Scientist: The target is a DUF4325 domain-containing protein from Bacillaceae, possibly just one domain of it: MERVFVKDIINSKIAVSPEKGELLYRYLENAIHKRKKTTLSFLDVNDTTTAFLNKAIGNLYNHFSSDVLNQTLTIADMDNLDKYLLSKVITRAKLDIKTNENLTKNIDEVFENE

The starting design, our first parent, is a 91-residue minibinder: MIEEDYAEVRRVIRKLPSRDQIPLADLADQHASSFYAGDYPAAEEFKKKLEAQYEKAAARNGPYQETIQQLGRAMQALFDTVEREIEKAQQ

Computed backbone of the complex, before any changes:
């Protein structure tokens, strides 16, 4: 288990922009592909948004199953306000995946009348 | 620069009683998300909602209390910067 710090990955204590979110996403994607168990610490990063968190963490759900993410990634050192924002991001990401699966199935059924 | 304006609003919100923090932070976040997505009509709606929530917090805590005044200034600085950035994007 390796502990890594968001502030070091994005070279900033301000985790607001989607651009910085992309930097964190690329780091996490690589670590998860290698199945490297990672504790991601938000120590000294108290300023974040769902714009950042969607790009960095929410987007992981487009490429990895929840089981893989739960086995490889742990989030640490978030205060309650940031935890609230992250919970919204993860919930929406899981719903979007489920909705996309249902939409694809429904589309196939509609066009099978050809 | 605009990231610093959002961070300052959040920093001041954290000084308020806990019951005021999530409603304000949630709207500030929705404003940020709308702005970064380029959905400027949505950003304007969340600005108005954030201003309304600010007025509720001000009424609850006292409109002249130091933290409330700091929040008002931080929000004004943010909205001024956002307005300028939107104008640049539309040129």
């Amino acid at each position: 288990m390796e502990r890594v710090f968001v502030k070091d990955i994005i070279n900033s204590k301000i985790a607001v922009s989607p651009e910085k979110g992309e930097l964190l996403y690329r780091y996490l994607e690589n670590a998860i592909h290698k199945r490297k168990k990672t504790t991601l610490s938000f120590l000294d990063v108290n300023d974040t948004t769902t714009a950042f968190l969607n790009k960095a963490i929410g987007n992981l759900y487009n490429h990895f199953s929840s089981d893989v993410l739960n086995q490889t990634l742990t989030i640490a050192d978030m205060d309650n306000l940031d935890k609230y924002l992250l919970s919204k991001v993860i919930t929406r990401a899981k719903l979007d995946i489920k909705t996309n699966e249902n939409l694809t199935k429904n589309i196939d059924e509609v066009f099978e009348n050809e | 620069m605009i990231e610093e304006d959002y961070a300052e609003v959040r920093r001041v919100i954290r000084k308020l009683p806990s019951r005021d923090q999530i409603p304000l932070a949630d709207l500030a976040d929705q404003h940020a998300s709308s702005f970064y997505a380029g959905d400027y009509p949505a950003a304007e709606e969340f600005k108005k909602k954030l201003e309304a929530q600010y007025e509720k917090a001000a009424a609850r805590n006292g409109p002249y209390q130091e933290t409330i005044q700091q929040l008002g200034r931080a929000m004004q600085a943010l909205f001024d910067t956002v307005e300028r950035e939107i104008e640049k994007a539309q040129q």

Where does it sit on the target?

Colleague: Across loops and helices that include V16 to P18, N46 to A51, and D79 to K88. All structures and binding effects here are computed estimates, untested by experiment.

Scientist: Does substituting E3Y and R11P together tend to improve or spoil binding?

Colleague: Neither, by prediction, so the parent stays. In binder helix 1, E3 rests against target V16 and S17, hydrogen-bonds to S17 and forms a salt bridge with K20. Tyrosine keeps only the packing. Position 11 just grazes target D47 with either side chain.

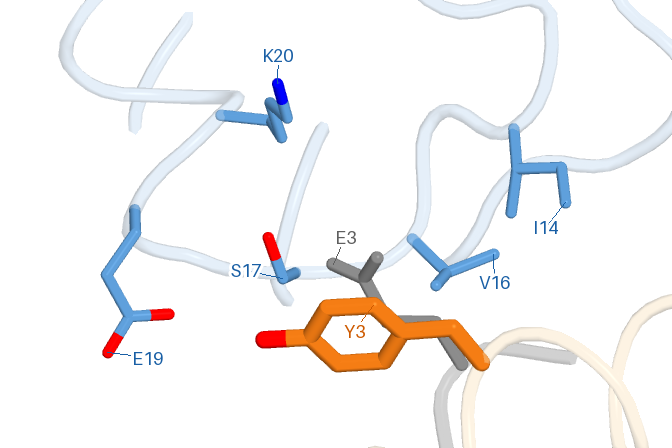
E3Y near target I14, V16, S17 and K20, with the old side chain gray, the new one orange and target residues blue. Each close-up shows one of several predicted models, with close polar atoms joined by dashes; some don't hold up in repeat predictions, and the text doesn't count them.

Scientist: Is it true that A32G with Y36I would leave binding unaffected?

Colleague: No, predicted binding drops. In binder helix 2, Y36 lies against target V16, S17, P18 and A51, while A32 brushes T49. The mutant cannot be placed reliably. Isoleucine may cover that patch less well than a ring, and glycine may loosen the helix, but their effects are not separated.

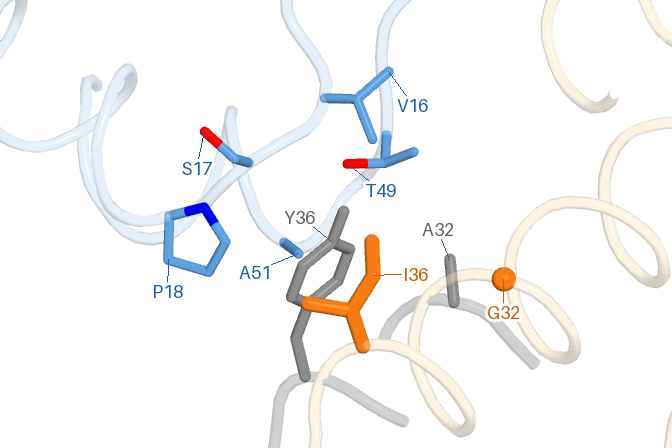
Y36I and A32G near target V16, S17, P18, T49 and A51.

Scientist: Does Y36S alone strengthen or weaken the complex?

Colleague: It weakens the modelled complex, leaving no dependable pose. Serine has a hydroxyl but no ring, which suggests that tyrosine's broad surface is what suits the patch around target P18.

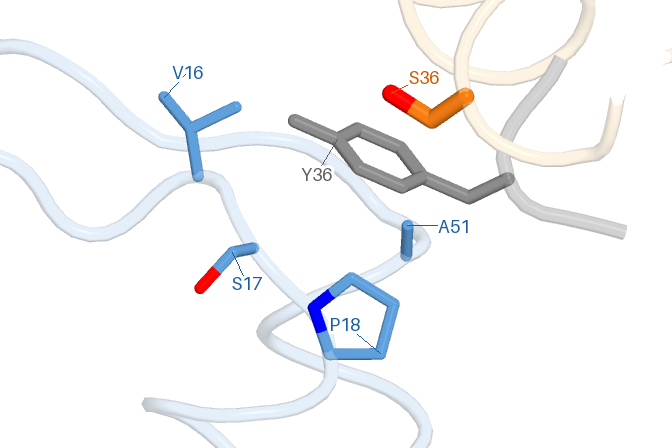
Y36S near target V16, S17, P18 and A51.

Scientist: Explain briefly how Y6N with R14L changes binding.

Colleague: It leaves predicted binding about as is, and neither is kept. In binder helix 1, R14 hydrogen-bonds to the target's N46 backbone and pairs with D79 and D82; leucine retains only its packing against L81. Position 6 trades contact with target V16 for a hydrogen bond to D47. Binder R10 picks up a salt bridge to D79, which may compensate.

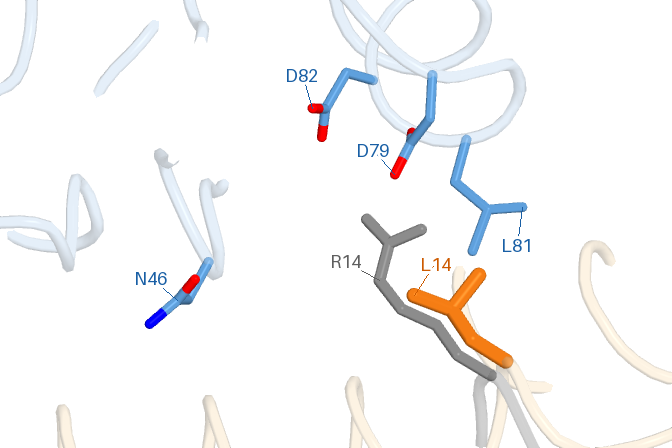
R14L near target N46, D79, L81 and D82.

Scientist: Could D29N weaken the interaction?

Colleague: Yes, it is predicted to. D29, in binder helix 2, hydrogen-bonds to both the backbone and side chain of target T50 and lies against L85. The mutant's placement is uncertain. Asparagine removes the charge and swaps an acceptor oxygen for a donor group, which may suit T50 less well.

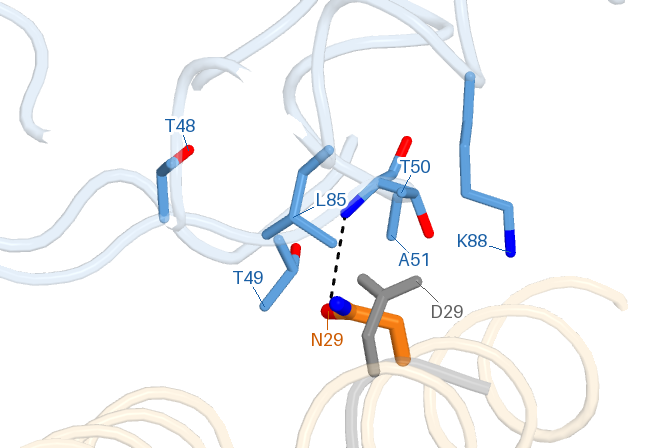
D29N near target T49, T50, L85 and K88.

Scientist: Where does the mutant with E4D and D29P stand relative to the parent?

Colleague: Far behind in predicted binding, with no trustworthy pose. E4, in binder helix 1, only skims target I14. Proline at 29 removes the carboxylate that bonds to T50 and may distort helix 2, making it the likelier cause, though the pair cannot establish that.

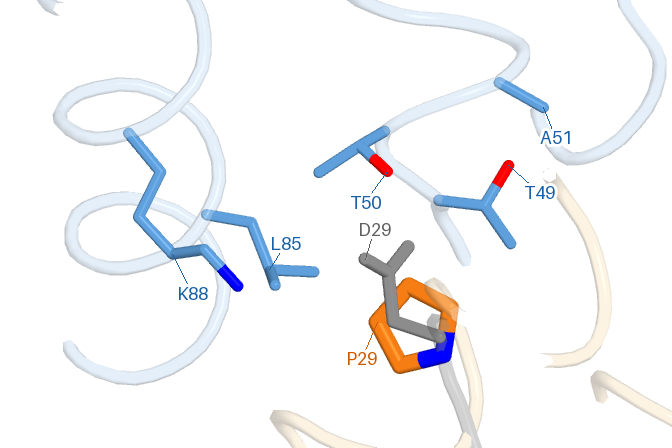
D29P, overlaid on the parent's pose, near target T49, T50, L85 and K88.

Scientist: Does Q65R tend to improve or spoil binding?

Colleague: It seems to do neither in the model, so it is set aside. Position 65, in binder helix 4, makes no lasting target contact as glutamine or arginine.

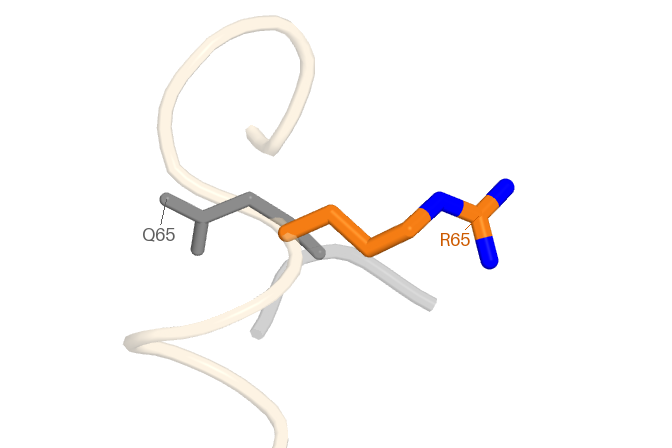
Q65R, with no target residue close enough to draw.

Scientist: Would Q76K leave binding unaffected?

Colleague: Yes, predicted binding is essentially unaffected, and the parent stays. This is also in helix 4, where neither the amide nor the new positive charge finds a steady partner on the target.

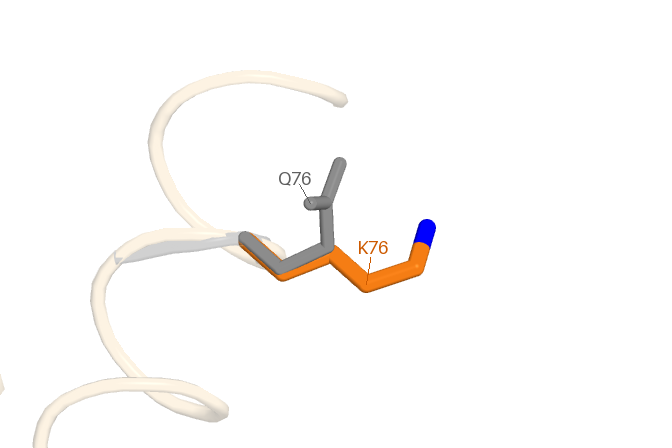
Q76K, with the parent overlaid on the new pose and no target residue near enough to draw.

Scientist: Does E3Y by itself strengthen or weaken the complex?

Colleague: It is predicted to weaken it, and no pose is convincing. Glutamate's links to target S17 and K20 give way to a bulky ring that may fit poorly. The contacts don't explain why it is tolerated alongside R11P.

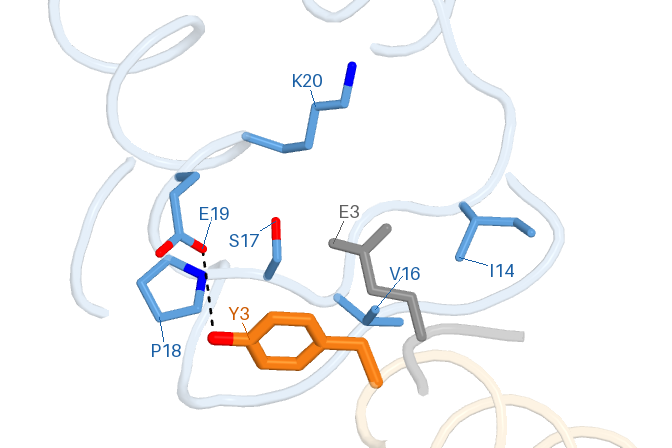
E3Y near target V16, S17, P18 and K20.

Scientist: How does D29Y change binding?

Colleague: It erodes predicted binding severely, and the binder has no reliable placement. A large ring probably cannot fit where aspartate sits against target T50 and L85, or reproduce its hydrogen bonds.

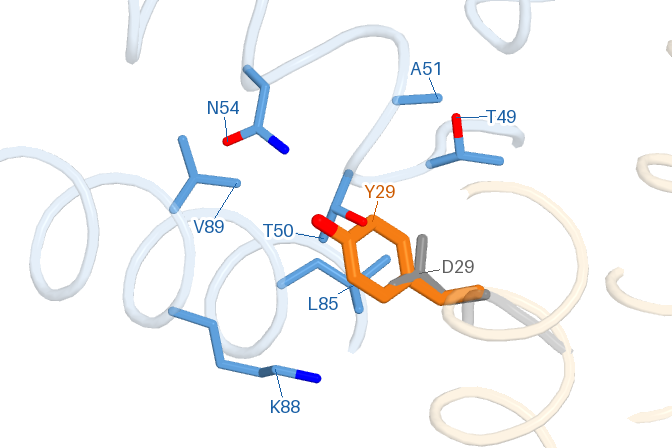
D29Y, overlaid on the parent's pose, near target T50, N54, L85, K88 and V89.

Scientist: Could D80E weaken the interaction?

Colleague: Unlikely; it is expected to stay similar. Neither acid at this position in binder helix 4 touches the target consistently. The starting design remains the parent.

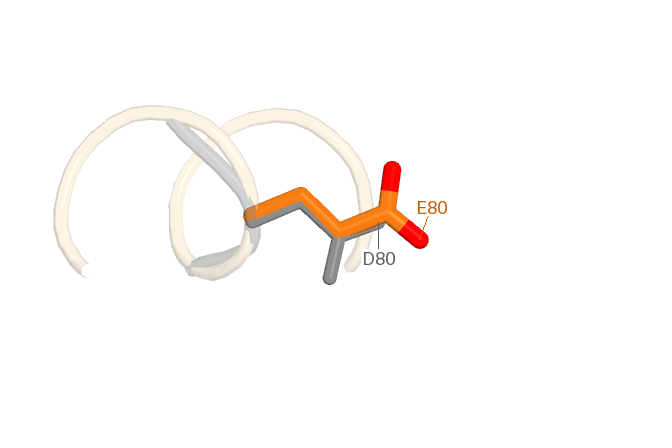
D80E, with no target residue within drawing range.

Scientist: Where does the E3A mutant stand relative to the parent?

Colleague: Far ahead in predicted binding, and it becomes the new parent. Alanine keeps the contact with target V16 but gives up S17 and K20. Nearby, binder Y6 now presses against target D47 and T48 and hydrogen-bonds to the T48 backbone, although binder D26 loses its hydrogen bond to Y84. A small side chain may let helix 1 settle in a way that glutamate and tyrosine do not, outweighing the lost salt bridge.

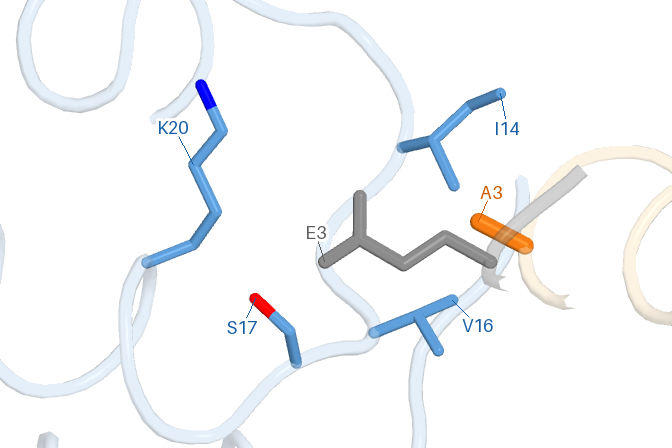
E3A near target I14, V16, S17 and K20.

Scientist: On this parent, does D29N tend to improve or spoil binding?

Colleague: It spoils predicted binding badly. Asparagine keeps the hydrogen bonds to target T50 but loses packing against T49. Binder Y6, R10 and S33 also lose packing against target D47, L81 and A51, respectively. Aspartate's charge or precise geometry may help seat the wider interface.

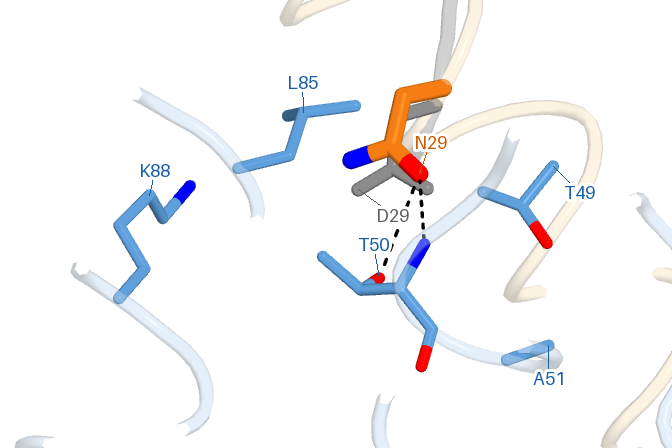
D29N near target T49, T50, A51 and L85.

Scientist: Is it true that R10Y with R14N would leave binding unaffected?

Colleague: No, computed binding falls sharply, with no credible pose. In the parent, these helix 1 arginines together form salt bridges to target D47, D79 and D82 and hydrogen bonds to the N46 and T48 backbones. Both replacements are neutral. Since the R14L mutant keeps R10 and holds level, this acidic patch may need at least one positive partner, though tyrosine could also simply fit badly.

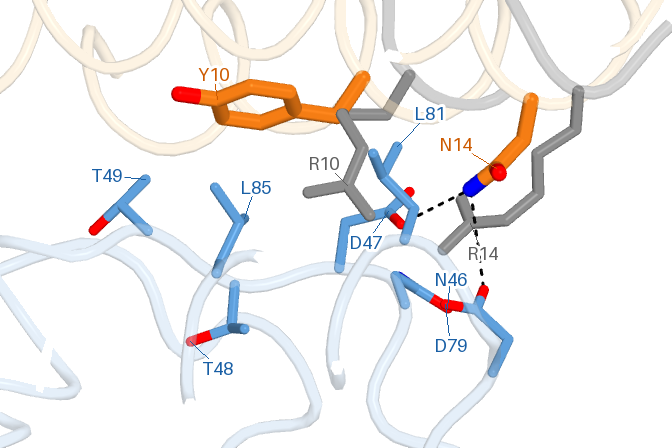
R10Y and R14N near target N46, D47, T48, D79 and L81.

Scientist: Does A7V with I68F strengthen or weaken the complex?

Colleague: It strengthens the modelled complex, and both join E3A in the parent. In binder helix 1, A7 rests on target D47, whereas valine lightly touches I14, V16, N46 and D47. Binder R10 gains a salt bridge to D47, while R14 loses its bond to the N46 backbone. Position 68, in helix 4, has no persistent target contact either way. The contacts don't clearly explain the gain, and neither substitution can be credited alone.

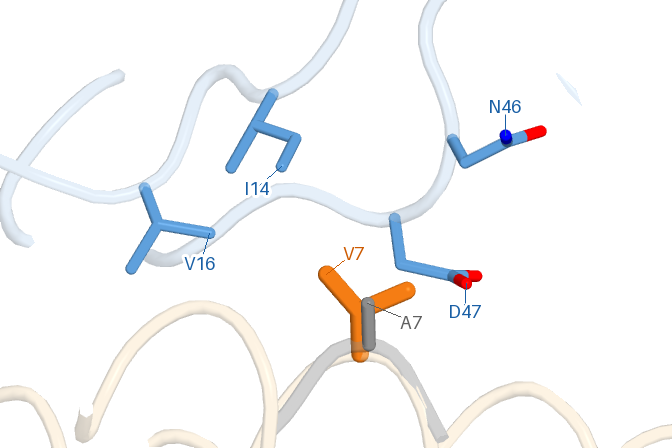
A7V near target I14, V16, N46 and D47.

Scientist: How does V7L change binding?

Colleague: It leaves expected binding about as is, so valine stays. The longer leucine sits more fully against target I14 and D47, while target L81 gains packing from binder I22 and loses it from R10. The extra reach brings no evident benefit.

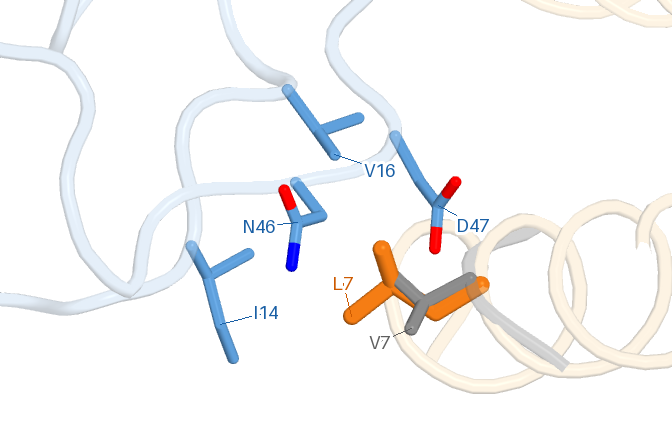
V7L near target I14, V16, N46 and D47.

Scientist: Which design is best overall?

Colleague: The one carrying E3A, A7V and I68F. It is far ahead of the start in predicted binding, with a confidently modelled interface: MIAEDYVEVRRVIRKLPSRDQIPLADLADQHASSFYAGDYPAAEEFKKKLEAQYEKAAARNGPYQETFQQLGRAMQALFDTVEREIEKAQQ

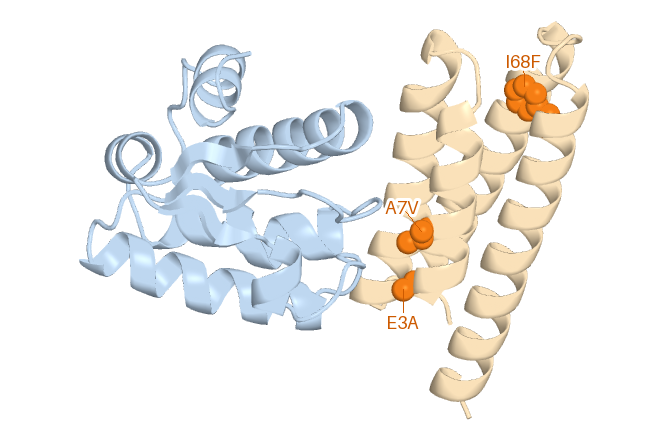
The final complex, with the target pale blue, the binder pale orange and the E3A, A7V and I68F side chains as orange spheres.

Scientist: So what does this target want from a binder?

Colleague: The predictions favor an interface carried by helices 1 and 2. On helix 1, they favor a small residue at 3 against target V16, with Y6 reaching the T48 backbone, and positive charge from R10 and R14 facing the target's acidic patch. Valine and leucine serve about equally at 7.

On helix 2, they favor aspartate at 29 against target T50 and a broad aromatic side chain at 36 over V16, S17, P18 and A51. Binder I22, A25, D26 and S33 add contacts around target Y84, L81, K88, T50 and A51, though no mutant tests them.

They argue against replacing D29, even with asparagine, shrinking Y36, putting tyrosine alone at 3, or removing both arginines together. Single polar substitutions at 65, 76 and 80 in helix 4 make little predicted difference.